The binder covered a largely helical surface, edged by loops, on a formyltransferase family protein from Campylobacter, modelled here as what may be a single domain. Aromatic and aliphatic side chains mingled there with polar groups. Every structure and every statement about binding below came from computation, not experiment.

Target sequence: MRFKNVFVVGKGRVALECAKIARSRFKNVELLNLDNIQDKDIFFNKLKNTFIVSANNFYIFKKVCVENNYIINYHNSLLPSHRGVNAHIWSIWSGDTKSGISWHEVESTIDTGGVLIQKEIAIKDMSANELLLAQHKVAIFAFDELLNSGFDAKFKVIHTSAGGGVSYIKDVSFQTLEFWI

Starting 92-residue minibinder: MSKITITGEEFLEIVRKAAKKAGGEMPDVSFAEMKRRARLALNAEPEGPLSLASFIRLMAALIAAKAESDDIDTVSGENLEKLRKLLELAEQ

This is the structural model for those sequences.
């Protein structure tokens, strides 16, 4: 009846701490290091009836994986605001007074998912790094709350950039750009 | 090749138009406020893929942070030309 396996996917503090919390609730929990997986599509597309917790993860789950498993994702904004990566930076850049975190379902319909929980954070005079650290703490508490209260989606949001023909600049690192300028 | 130095406000207008064309937005604020926000925003290192709109915002923030560090309200034509060339390579 319950999930046999739980995979936590992603790097950083939220993924690490959520794996620890999941181990207190589920028998078989693994924090995956995707760098150690040769073909991620082959690995994930074989999974069935698995609970997948995605946090600070840039791998995009394919339709077959999404259809056969239960996937939730952490995003460091009050979705649908700041849907892209680095929402903490762009929240400060935009001059926002509020930010927050969202845990949402990943559904087979691309770019949508049910919002399970959101927590608001007042930005005040925070820097982007201070906001990120606050978001980490709040996201971890919210994940624990979700495991206690259940997964009841409240409304659906678009959680990725939905513009047709969105172009991404590949292989351009922040350090390369900073040096170049 | 030397280019004419422009004001920070002129730079912001150029970047605002580019961001809108790429499907994003820039805040409608002064260059002084942009410099202040750049300092606060860029103390965190960005990760992951950048959309064209996010790239434009990041480049604007980096140029504003440089201007803040140099205590100036101008943007060199050289930096503007570097941004223009990089945007040309990024468009597909």
């Amino acid at each position: 009846m319950r999930f046999k396996n739980v995979f936590v996917v992603g790097k950083g503090r939220v993924a690490l701490e959520c794996a620890k919390i999941a181990r207190s609730r589920f028998k078989n929990v693994e924090l995956l290091n995707l760098d150690n997986i040769q073909d991620k599509d082959i690995f994930f597309n074989k999974l069935k009836n698995t609970f997948i917790v995605s946090a600070n993860n840039f791998y995009i789950f394919k339709k077959v994986c999404v259809e056969n498993n239960y996937i939730i994702n952490y995003h460091n904004s009050l979705l649908p605001s700041h849907r892209g990566v680095n929402a903490h930076i762009w929240s400060i850049w935009s001059g926002d007074t509020k930010s927050g975190i969202s845990w949402h379902e990943v559904e087979s319909t691309i770019d949508t998912g049910g919002v399970l929980i959101q927590k608001e954070i007042a930005i005040k005079d925070m820097s982007a790094n201070e906001l990120l650290l606050a978001q980490h703490k709040v996201a971890i508490f919210a994940f624990d709350e979700l495991l206690n209260s259940g997964f009841d989606a409240k409304f659906k949001v678009i959680h990725t950039s939905a513009g047709g023909g969105v172009s991404y600049i590949k292989d351009v690192s922040f350090q390369t750009l900073e040096f170049w300028i | 090749m030397s280019k004419i130095t422009i004001t920070g406000e002129e730079f912001l207008e150029i970047v605002r138009k580019a961001a809108k064309k790429a499907g994003g937005e820039m805040p409608d604020v002064s260059f002084a406020e942009m410099k202040r926000r750049a300092r606060l925003a860029l103390n965190a290192e960005p990760e992951g893929p950048l959309s064209l709109a996010s790239f434009i915002r990041l480049m604007a923030a980096l140029i504003a942070a440089k201007a803040e560090s140099d205590d100036i309200d101008t943007v060199s034509g050289e930096n503007l030309e570097k941004l223009r060339k990089l945007l040309e390579l990024a468009e597909q």

Each trial was compared with the parent, the best design up to that point. Substituted residues belong to the binder, and their contact partners to the target.

## Trial 1: position 57

Arginine 57 to valine replaced a residue of helix 3 that lay against the target's Trp90. Predicted binding was greatly reduced. No reliable pose emerged; perhaps the short valine could not reach the ring in this parent.

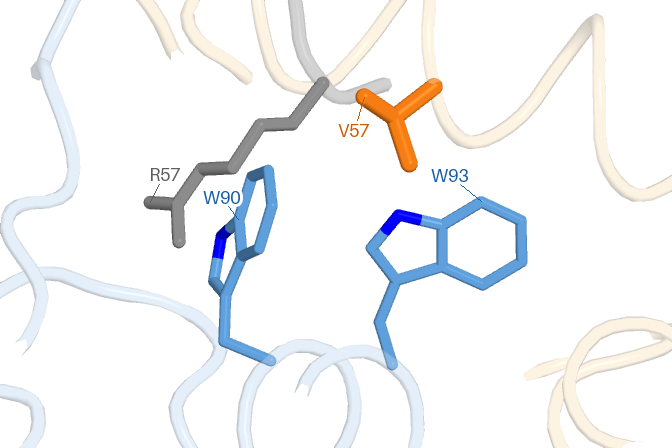
Arginine 57 to valine near Trp90 and Trp93, with the old side chain gray, the new one orange and target residues blue. Each close-up shows one of several predicted models, with close polar atoms joined by dashes; the discussion ignores those that don't recur across predictions.

## Trial 2: positions 52 and 57

Leucine 52 to proline accompanied arginine 57 to valine. The leucine's backbone had hydrogen-bonded to that of Ser167, while the arginine had touched Trp90. The variant scored far below the parent and could not be placed with confidence. Proline evidently did not rescue the valine here.

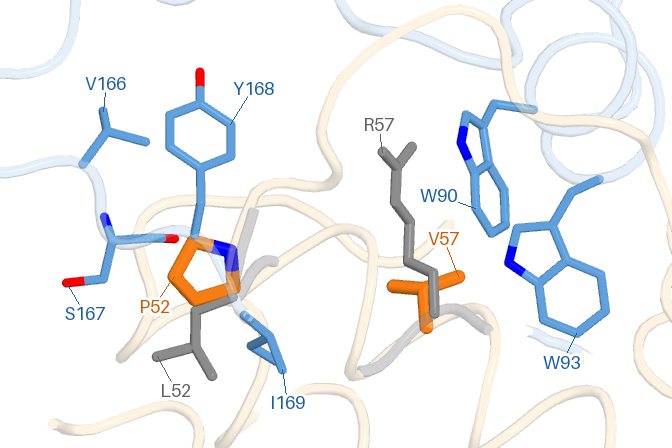
Leucine 52 to proline and arginine 57 to valine, overlaid on the parent's pose near Ser167 and Trp90.

## Trial 3: positions 41 and 46

Alanine 41 to tryptophan altered a helix 2 contact with Ile92, and proline 46 to glutamine a loop contact with the target's Ile89 and Phe174. The predicted effect was strongly negative, leaving the pose uncertain. Crowding by the indole or loosening of the loop could have been responsible.

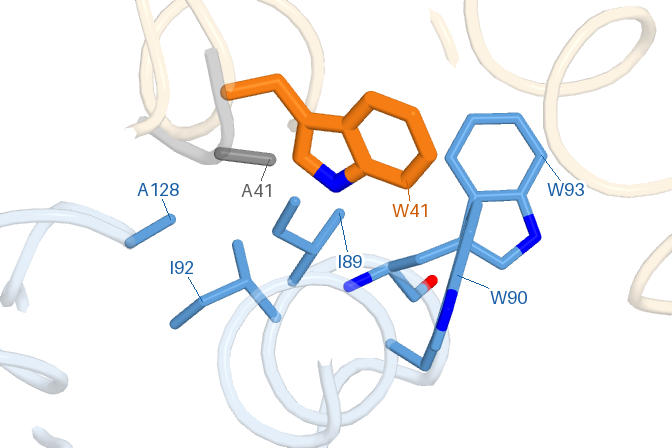
Alanine 41 to tryptophan beside the target's Ile89, Ile92 and Trp93.

## Trial 4: position 58

Leucine 58 to phenylalanine enlarged a helix 3 residue nestled among Trp90, Phe174 and Leu177. The modelled interface deteriorated. The ring kept the same partners, so contacts alone did not explain the loss; it may have fitted less well than the flexible leucine.

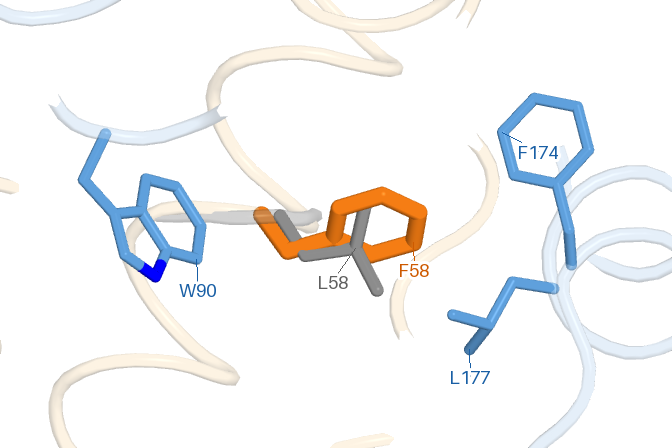
Leucine 58 to phenylalanine among Trp90, Phe174 and Leu177.

## Trial 5: position 52

Leucine 52 to glutamine put a polar side chain on the residue whose backbone bonded to Ser167. By the model, the variant was far less likely to bind, and it found no dependable pose. Glutamine can make the same backbone bonds, so losing the nonpolar side chain may have mattered.

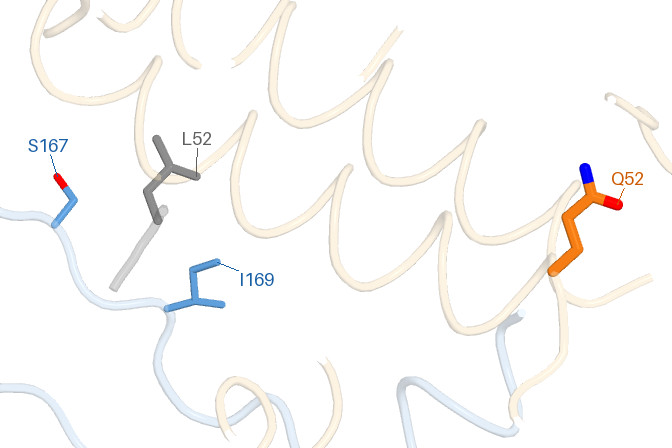
Leucine 52 to glutamine, overlaid on the parent's pose beside Ser167 and Ile169.

## Trial 6: positions 52 and 69

Leucine 52 to proline, at the Ser167 contact, came with serine 69 to aspartate, in a loop with no lasting target contact. Predicted binding was sharply reduced, with no trustworthy pose. Proline restricts the backbone and lacks an amide hydrogen, which may not have suited this parent, but the aspartate could also have contributed.

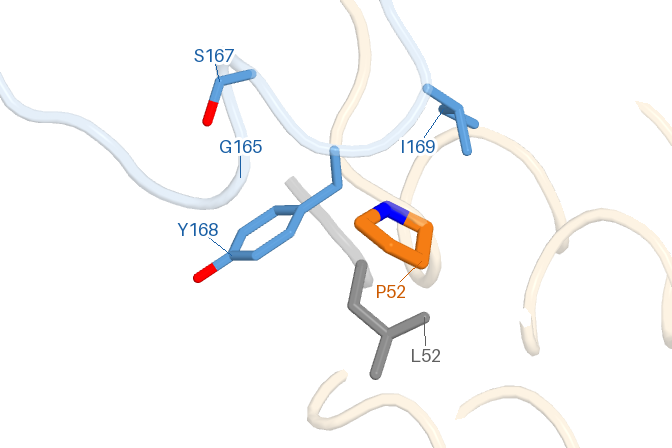
Leucine 52 to proline near Ser167, Tyr168 and Ile169.

## Trial 7: positions 34 and 54

Methionine 34 to leucine changed a helix 2 contact with Trp93, and serine 54 to valine a helix 3 residue that grazed Trp90. The pair scored well below the parent, with an unresolved pose. Branched leucine may have followed the indole surface less well than methionine, though neither substitution was tested alone.

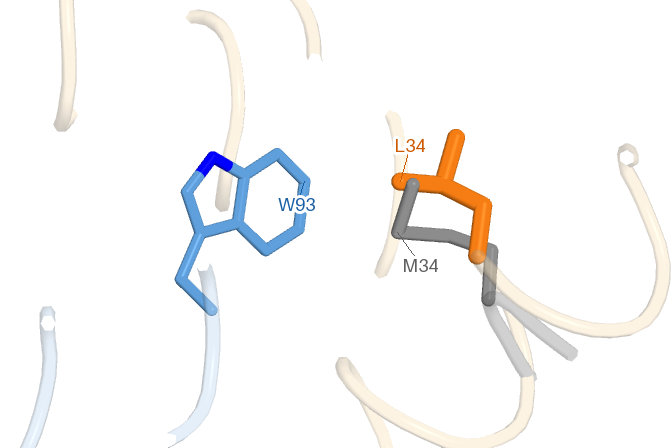
Methionine 34 to leucine beside Trp93.

## Trial 8: positions 19, 67 and 89

Alanine 19 to leucine in helix 1, alanine 67 to serine in a loop and leucine 89 to isoleucine in helix 4 changed residues that lacked steady target contacts. The predicted effect was positive, and this variant became the parent. Of the new residues, only Leu19 reached the target, brushing Trp93. That contact or altered packing within the binder may have helped, but the credit could not be divided.

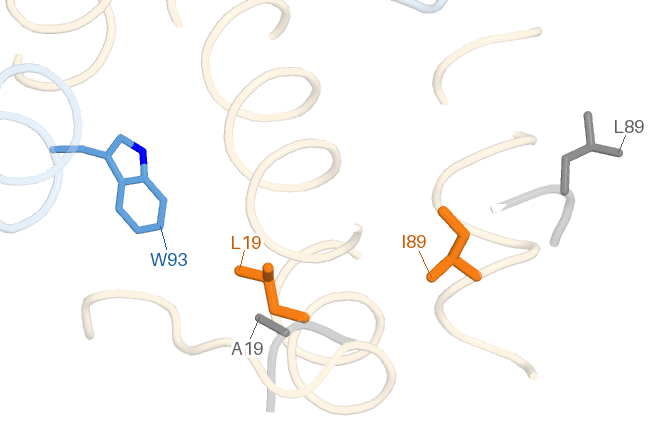
Alanine 19 to leucine and leucine 89 to isoleucine, shown with the target's Trp93.

## Trial 9: positions 47 and 48

Glutamate 47 to tyrosine and glycine 48 to valine changed the loop between helices 2 and 3. The glutamate's backbone had bonded to Asn86, and the glycine had skimmed Phe58, Asp171 and Val172. The modelled interface deteriorated badly, and no convincing pose remained. The loop may have needed glycine's conformational freedom, or lacked room for larger residues.

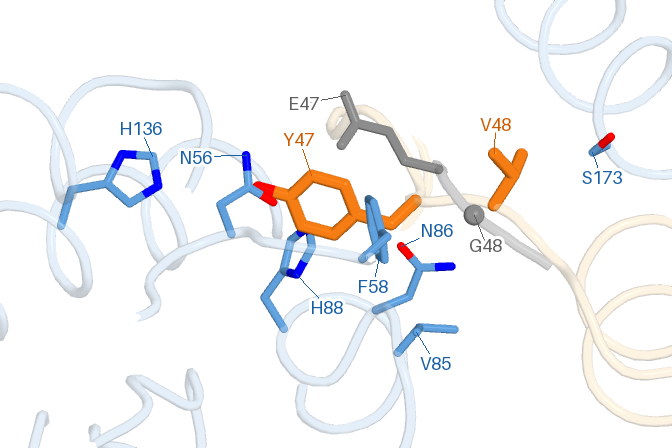
Glutamate 47 to tyrosine and glycine 48 to valine near Phe58, Asn86 and His136.

## Trial 10: positions 40 and 44

Leucine 40 to histidine was paired with alanine 44 to leucine. The leucine had lain against Ser127 and bonded backbone to backbone with Ala128; the alanine had touched the target's Ile89, Ala128 and Asn129. The model rated binding much less likely and gave no firm pose. This close approach may have left little space for added bulk.

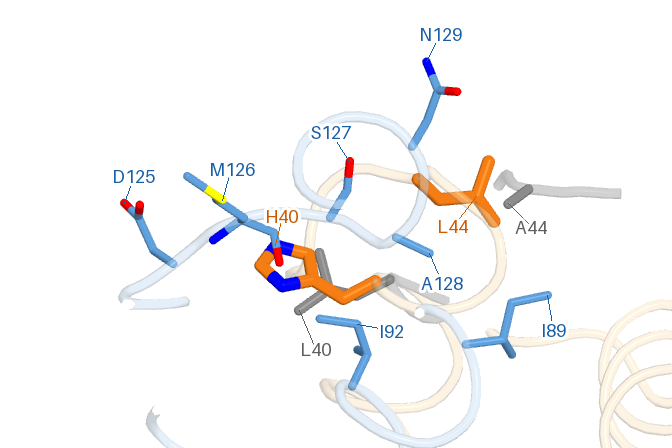
Leucine 40 to histidine and alanine 44 to leucine near Ser127, Ala128 and Asn129.

## Trial 11: positions 45 and 46

Glutamate 45 to phenylalanine and proline 46 to aspartate replaced loop residues resting on Phe174, the proline also meeting the target's Ile89. The predicted effect was heavily negative, and the pose was undefined. Exchanging proline for a charge beside nonpolar partners was one plausible cost.

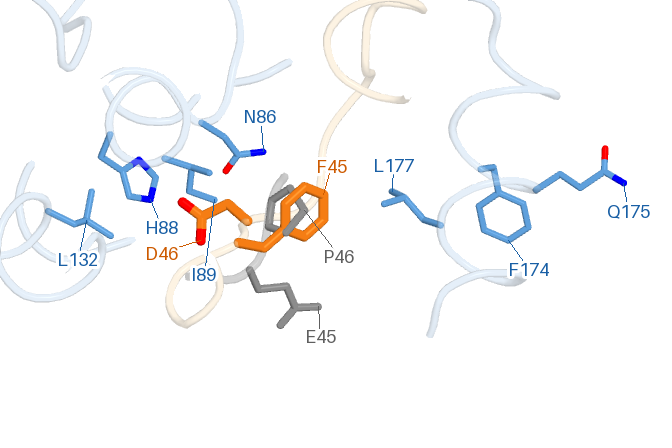
Glutamate 45 to phenylalanine and proline 46 to aspartate near the target's Ile89 and Phe174.

## Trial 12: positions 51 and 58

Serine 51 to asparagine altered a loop contact with Tyr168, and leucine 58 to isoleucine a contact with Trp90 and Leu177. The design scored far below the parent, without a credible pose. Together with trial 4, this hinted that leucine's particular shape mattered, although the asparagine might equally have been responsible.

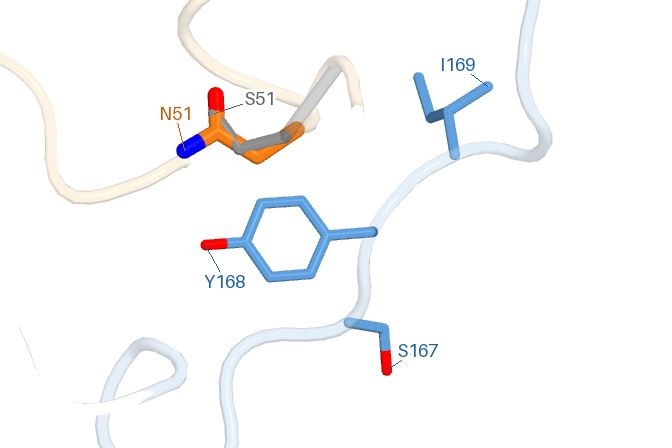
Serine 51 to asparagine, overlaid on the parent's pose beside Tyr168.

## Trial 13: positions 41 and 58

Alanine 41 to histidine was combined with leucine 58 to proline. The alanine had touched the target's Ile89, Ile92 and Trp93, and the leucine Trp90 and Leu177. Predicted binding was severely reduced, and placement was unreliable. Proline probably disturbed helix 3, while histidine brought a polar ring to a nonpolar patch.

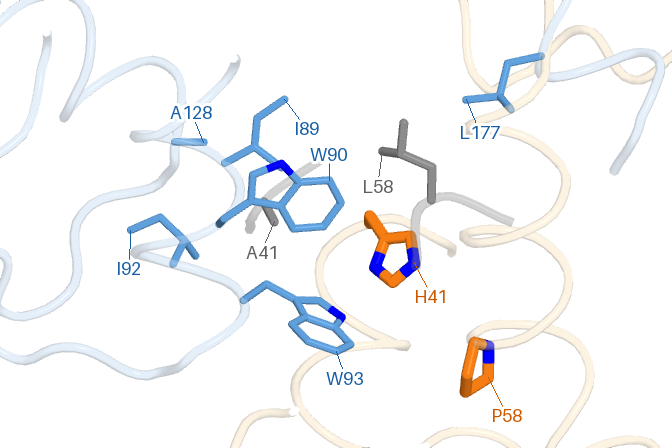
Alanine 41 to histidine and leucine 58 to proline, overlaid on the parent's pose near Trp90, Ile92 and Trp93.

## Trial 14: positions 45 and 49

Glutamate 45 to leucine and proline 49 to alanine changed loop contacts with Phe174 and Phe58, respectively. The modelled interface deteriorated steeply, with no settled pose. As in trial 11, the loop had lost both a charge and a proline, either of which might have supported its shape.

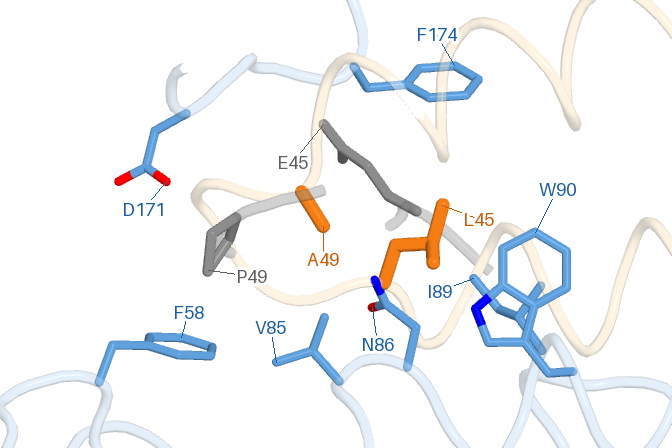
Glutamate 45 to leucine and proline 49 to alanine, overlaid on the parent's pose near Phe174 and Phe58.

## Trial 15: position 57

Arginine 57 to valine was tried on the trial 8 parent, where the arginine touched both Trp90 and Trp93. Predicted binding was improved, and the substitution was carried forward.

Valine kept both partners as the pose shifted. The binder's Leu19 settled onto Trp93, and its Glu45 backbone bonded to His88 and Asn129. Its Ala41 left Ile92, and its Asn43 lost bonds to Ser127 and Ala128. The contrast with trial 1 showed a dependence on the trial 8 substitutions; perhaps Leu19 now supplied packing that a shorter side chain could not provide alone.

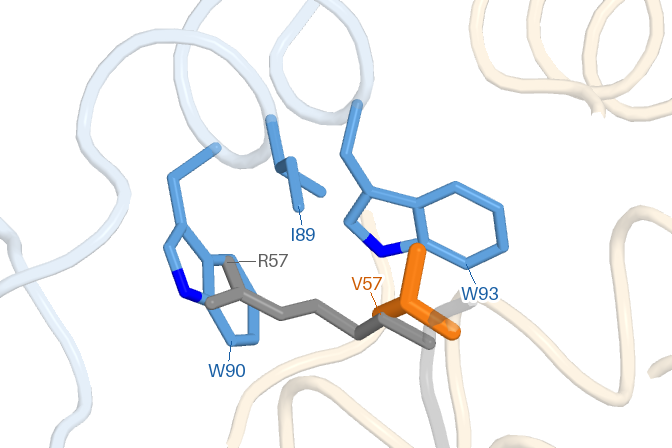
Arginine 57 to valine near Trp90 and Trp93, with the old binder overlaid on the new pose.

## Trial 16: position 19

Leucine 19 to tryptophan enlarged the helix 1 contact with Trp93. The predicted effect was strongly negative. The new ring reached both Trp90 and Trp93, and the long loop gained backbone bonds to Asn86 and Ile169. However, the binder's Met26 and Pro27 left Trp93, and its Glu47 left His136. The indole seemed to displace useful packing around Trp93.

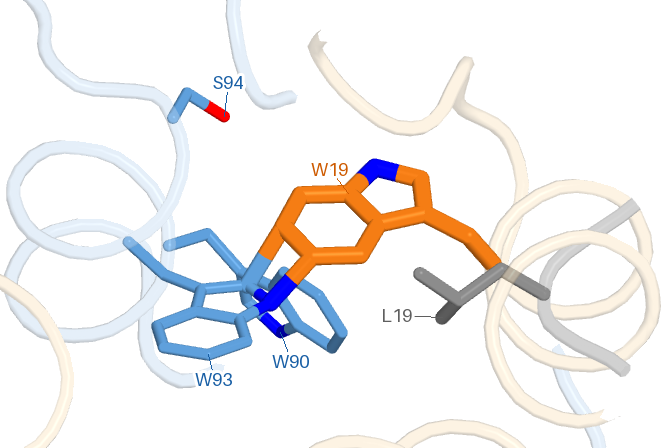
Leucine 19 to tryptophan near Trp90 and Trp93, with the old binder overlaid on the new pose.

## Trial 17: positions 52 and 54

Leucine 52 to proline was joined by serine 54 to valine. In this parent, the leucine rested on Val172 and the serine hydrogen-bonded to Trp90. The variant scored above the parent and replaced it.

Proline met Tyr168 and Ile169, valine packed against Trp90, and the binder's Glu25 gained a backbone bond to Trp93. Each substitution had appeared in unfavorable combinations earlier. Position 52 no longer bonded to Ser167, which may have freed it for proline, a residue suited to the start of a helix.

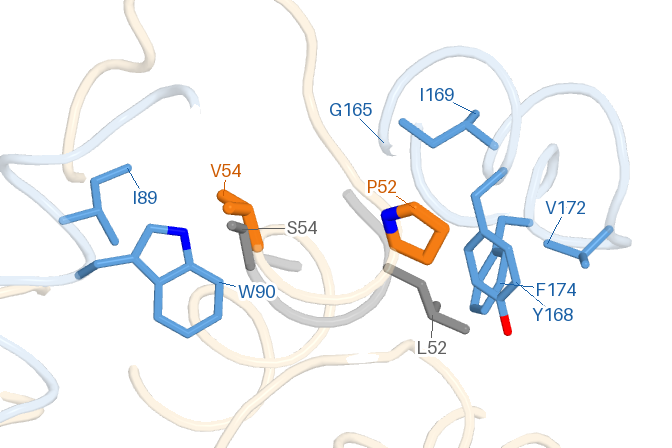
Leucine 52 to proline and serine 54 to valine near Trp90, Tyr168 and Ile169.

## Trial 18: positions 41 and 62

Alanine 41 to isoleucine changed a glancing contact with Ile92 and Ala128, while leucine 62 to glutamate changed one with Trp180. The modelled interface improved, and both were kept.

Isoleucine packed against Ile92 and Trp93, whereas glutamate had no steady partner. The binder's Val15 gained Trp93 and its Leu40 gained Ile92, although its Met59 lost Trp180. An aliphatic side chain plausibly filled this patch better than the rings tried earlier, but its effect was never isolated.

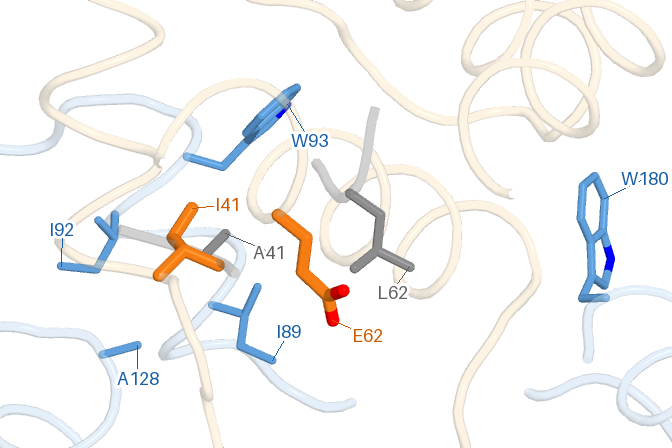
Alanine 41 to isoleucine and leucine 62 to glutamate, shown with Ile92, Trp93 and Trp180.

## The resulting design

The trial 18 design was the best overall, combining the substitutions of trials 8, 15, 17 and 18. It scored far above the start, with a confidently predicted interface.

Final sequence: MSKITITGEEFLEIVRKALKKAGGEMPDVSFAEMKRRARLILNAEPEGPLSPAVFIVLMAAEIAAKSESDDIDTVSGENLEKLRKLLEIAEQ

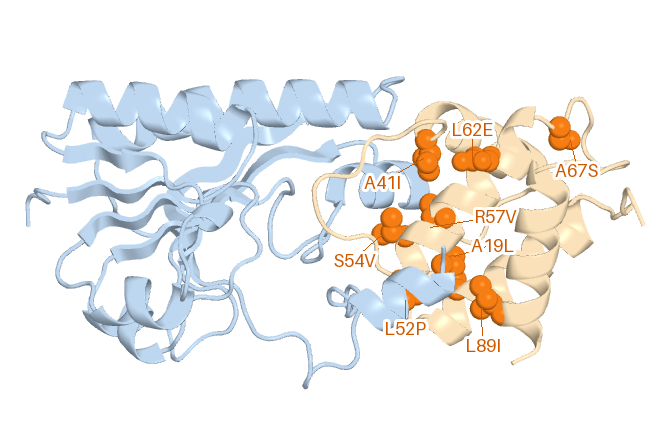
The final complex, with the target pale blue, the binder pale orange and side chains that differ from the start as orange spheres.

## What the target asked of a binder

The predictions favored a nonpolar collar around the target's Trp93, formed by the binder's Val15, Leu19, Met26, Pro27, Met34, Ile41 and Val57. The binder's Arg37 added hydrogen bonds to the backbone of Trp93 and Ser94. The target's Trp90 took small nonpolar side chains from binder positions 53, 54 and 57, while Trp180 finally met the binder's Pro52, Phe55 and Ile89. Leucine remained preferred at binder positions 40 and 58.

Along the binder's long loop, the predictions favored keeping Ala44, Glu45, Pro46, Glu47, Gly48 and Pro49. This stretch made backbone bonds to the target's Asn86, His88 and Asn129, and Glu47 also bonded to His136.

The model disfavored aromatic bulk at binder positions 19 and 58, and every combination that put a ring at 41, remodelled that loop or placed proline within helix 3 at 58. Valine at 57, and proline at 52 together with valine at 54, were favored only in later parents, so each was a preference of a particular design as much as of the target.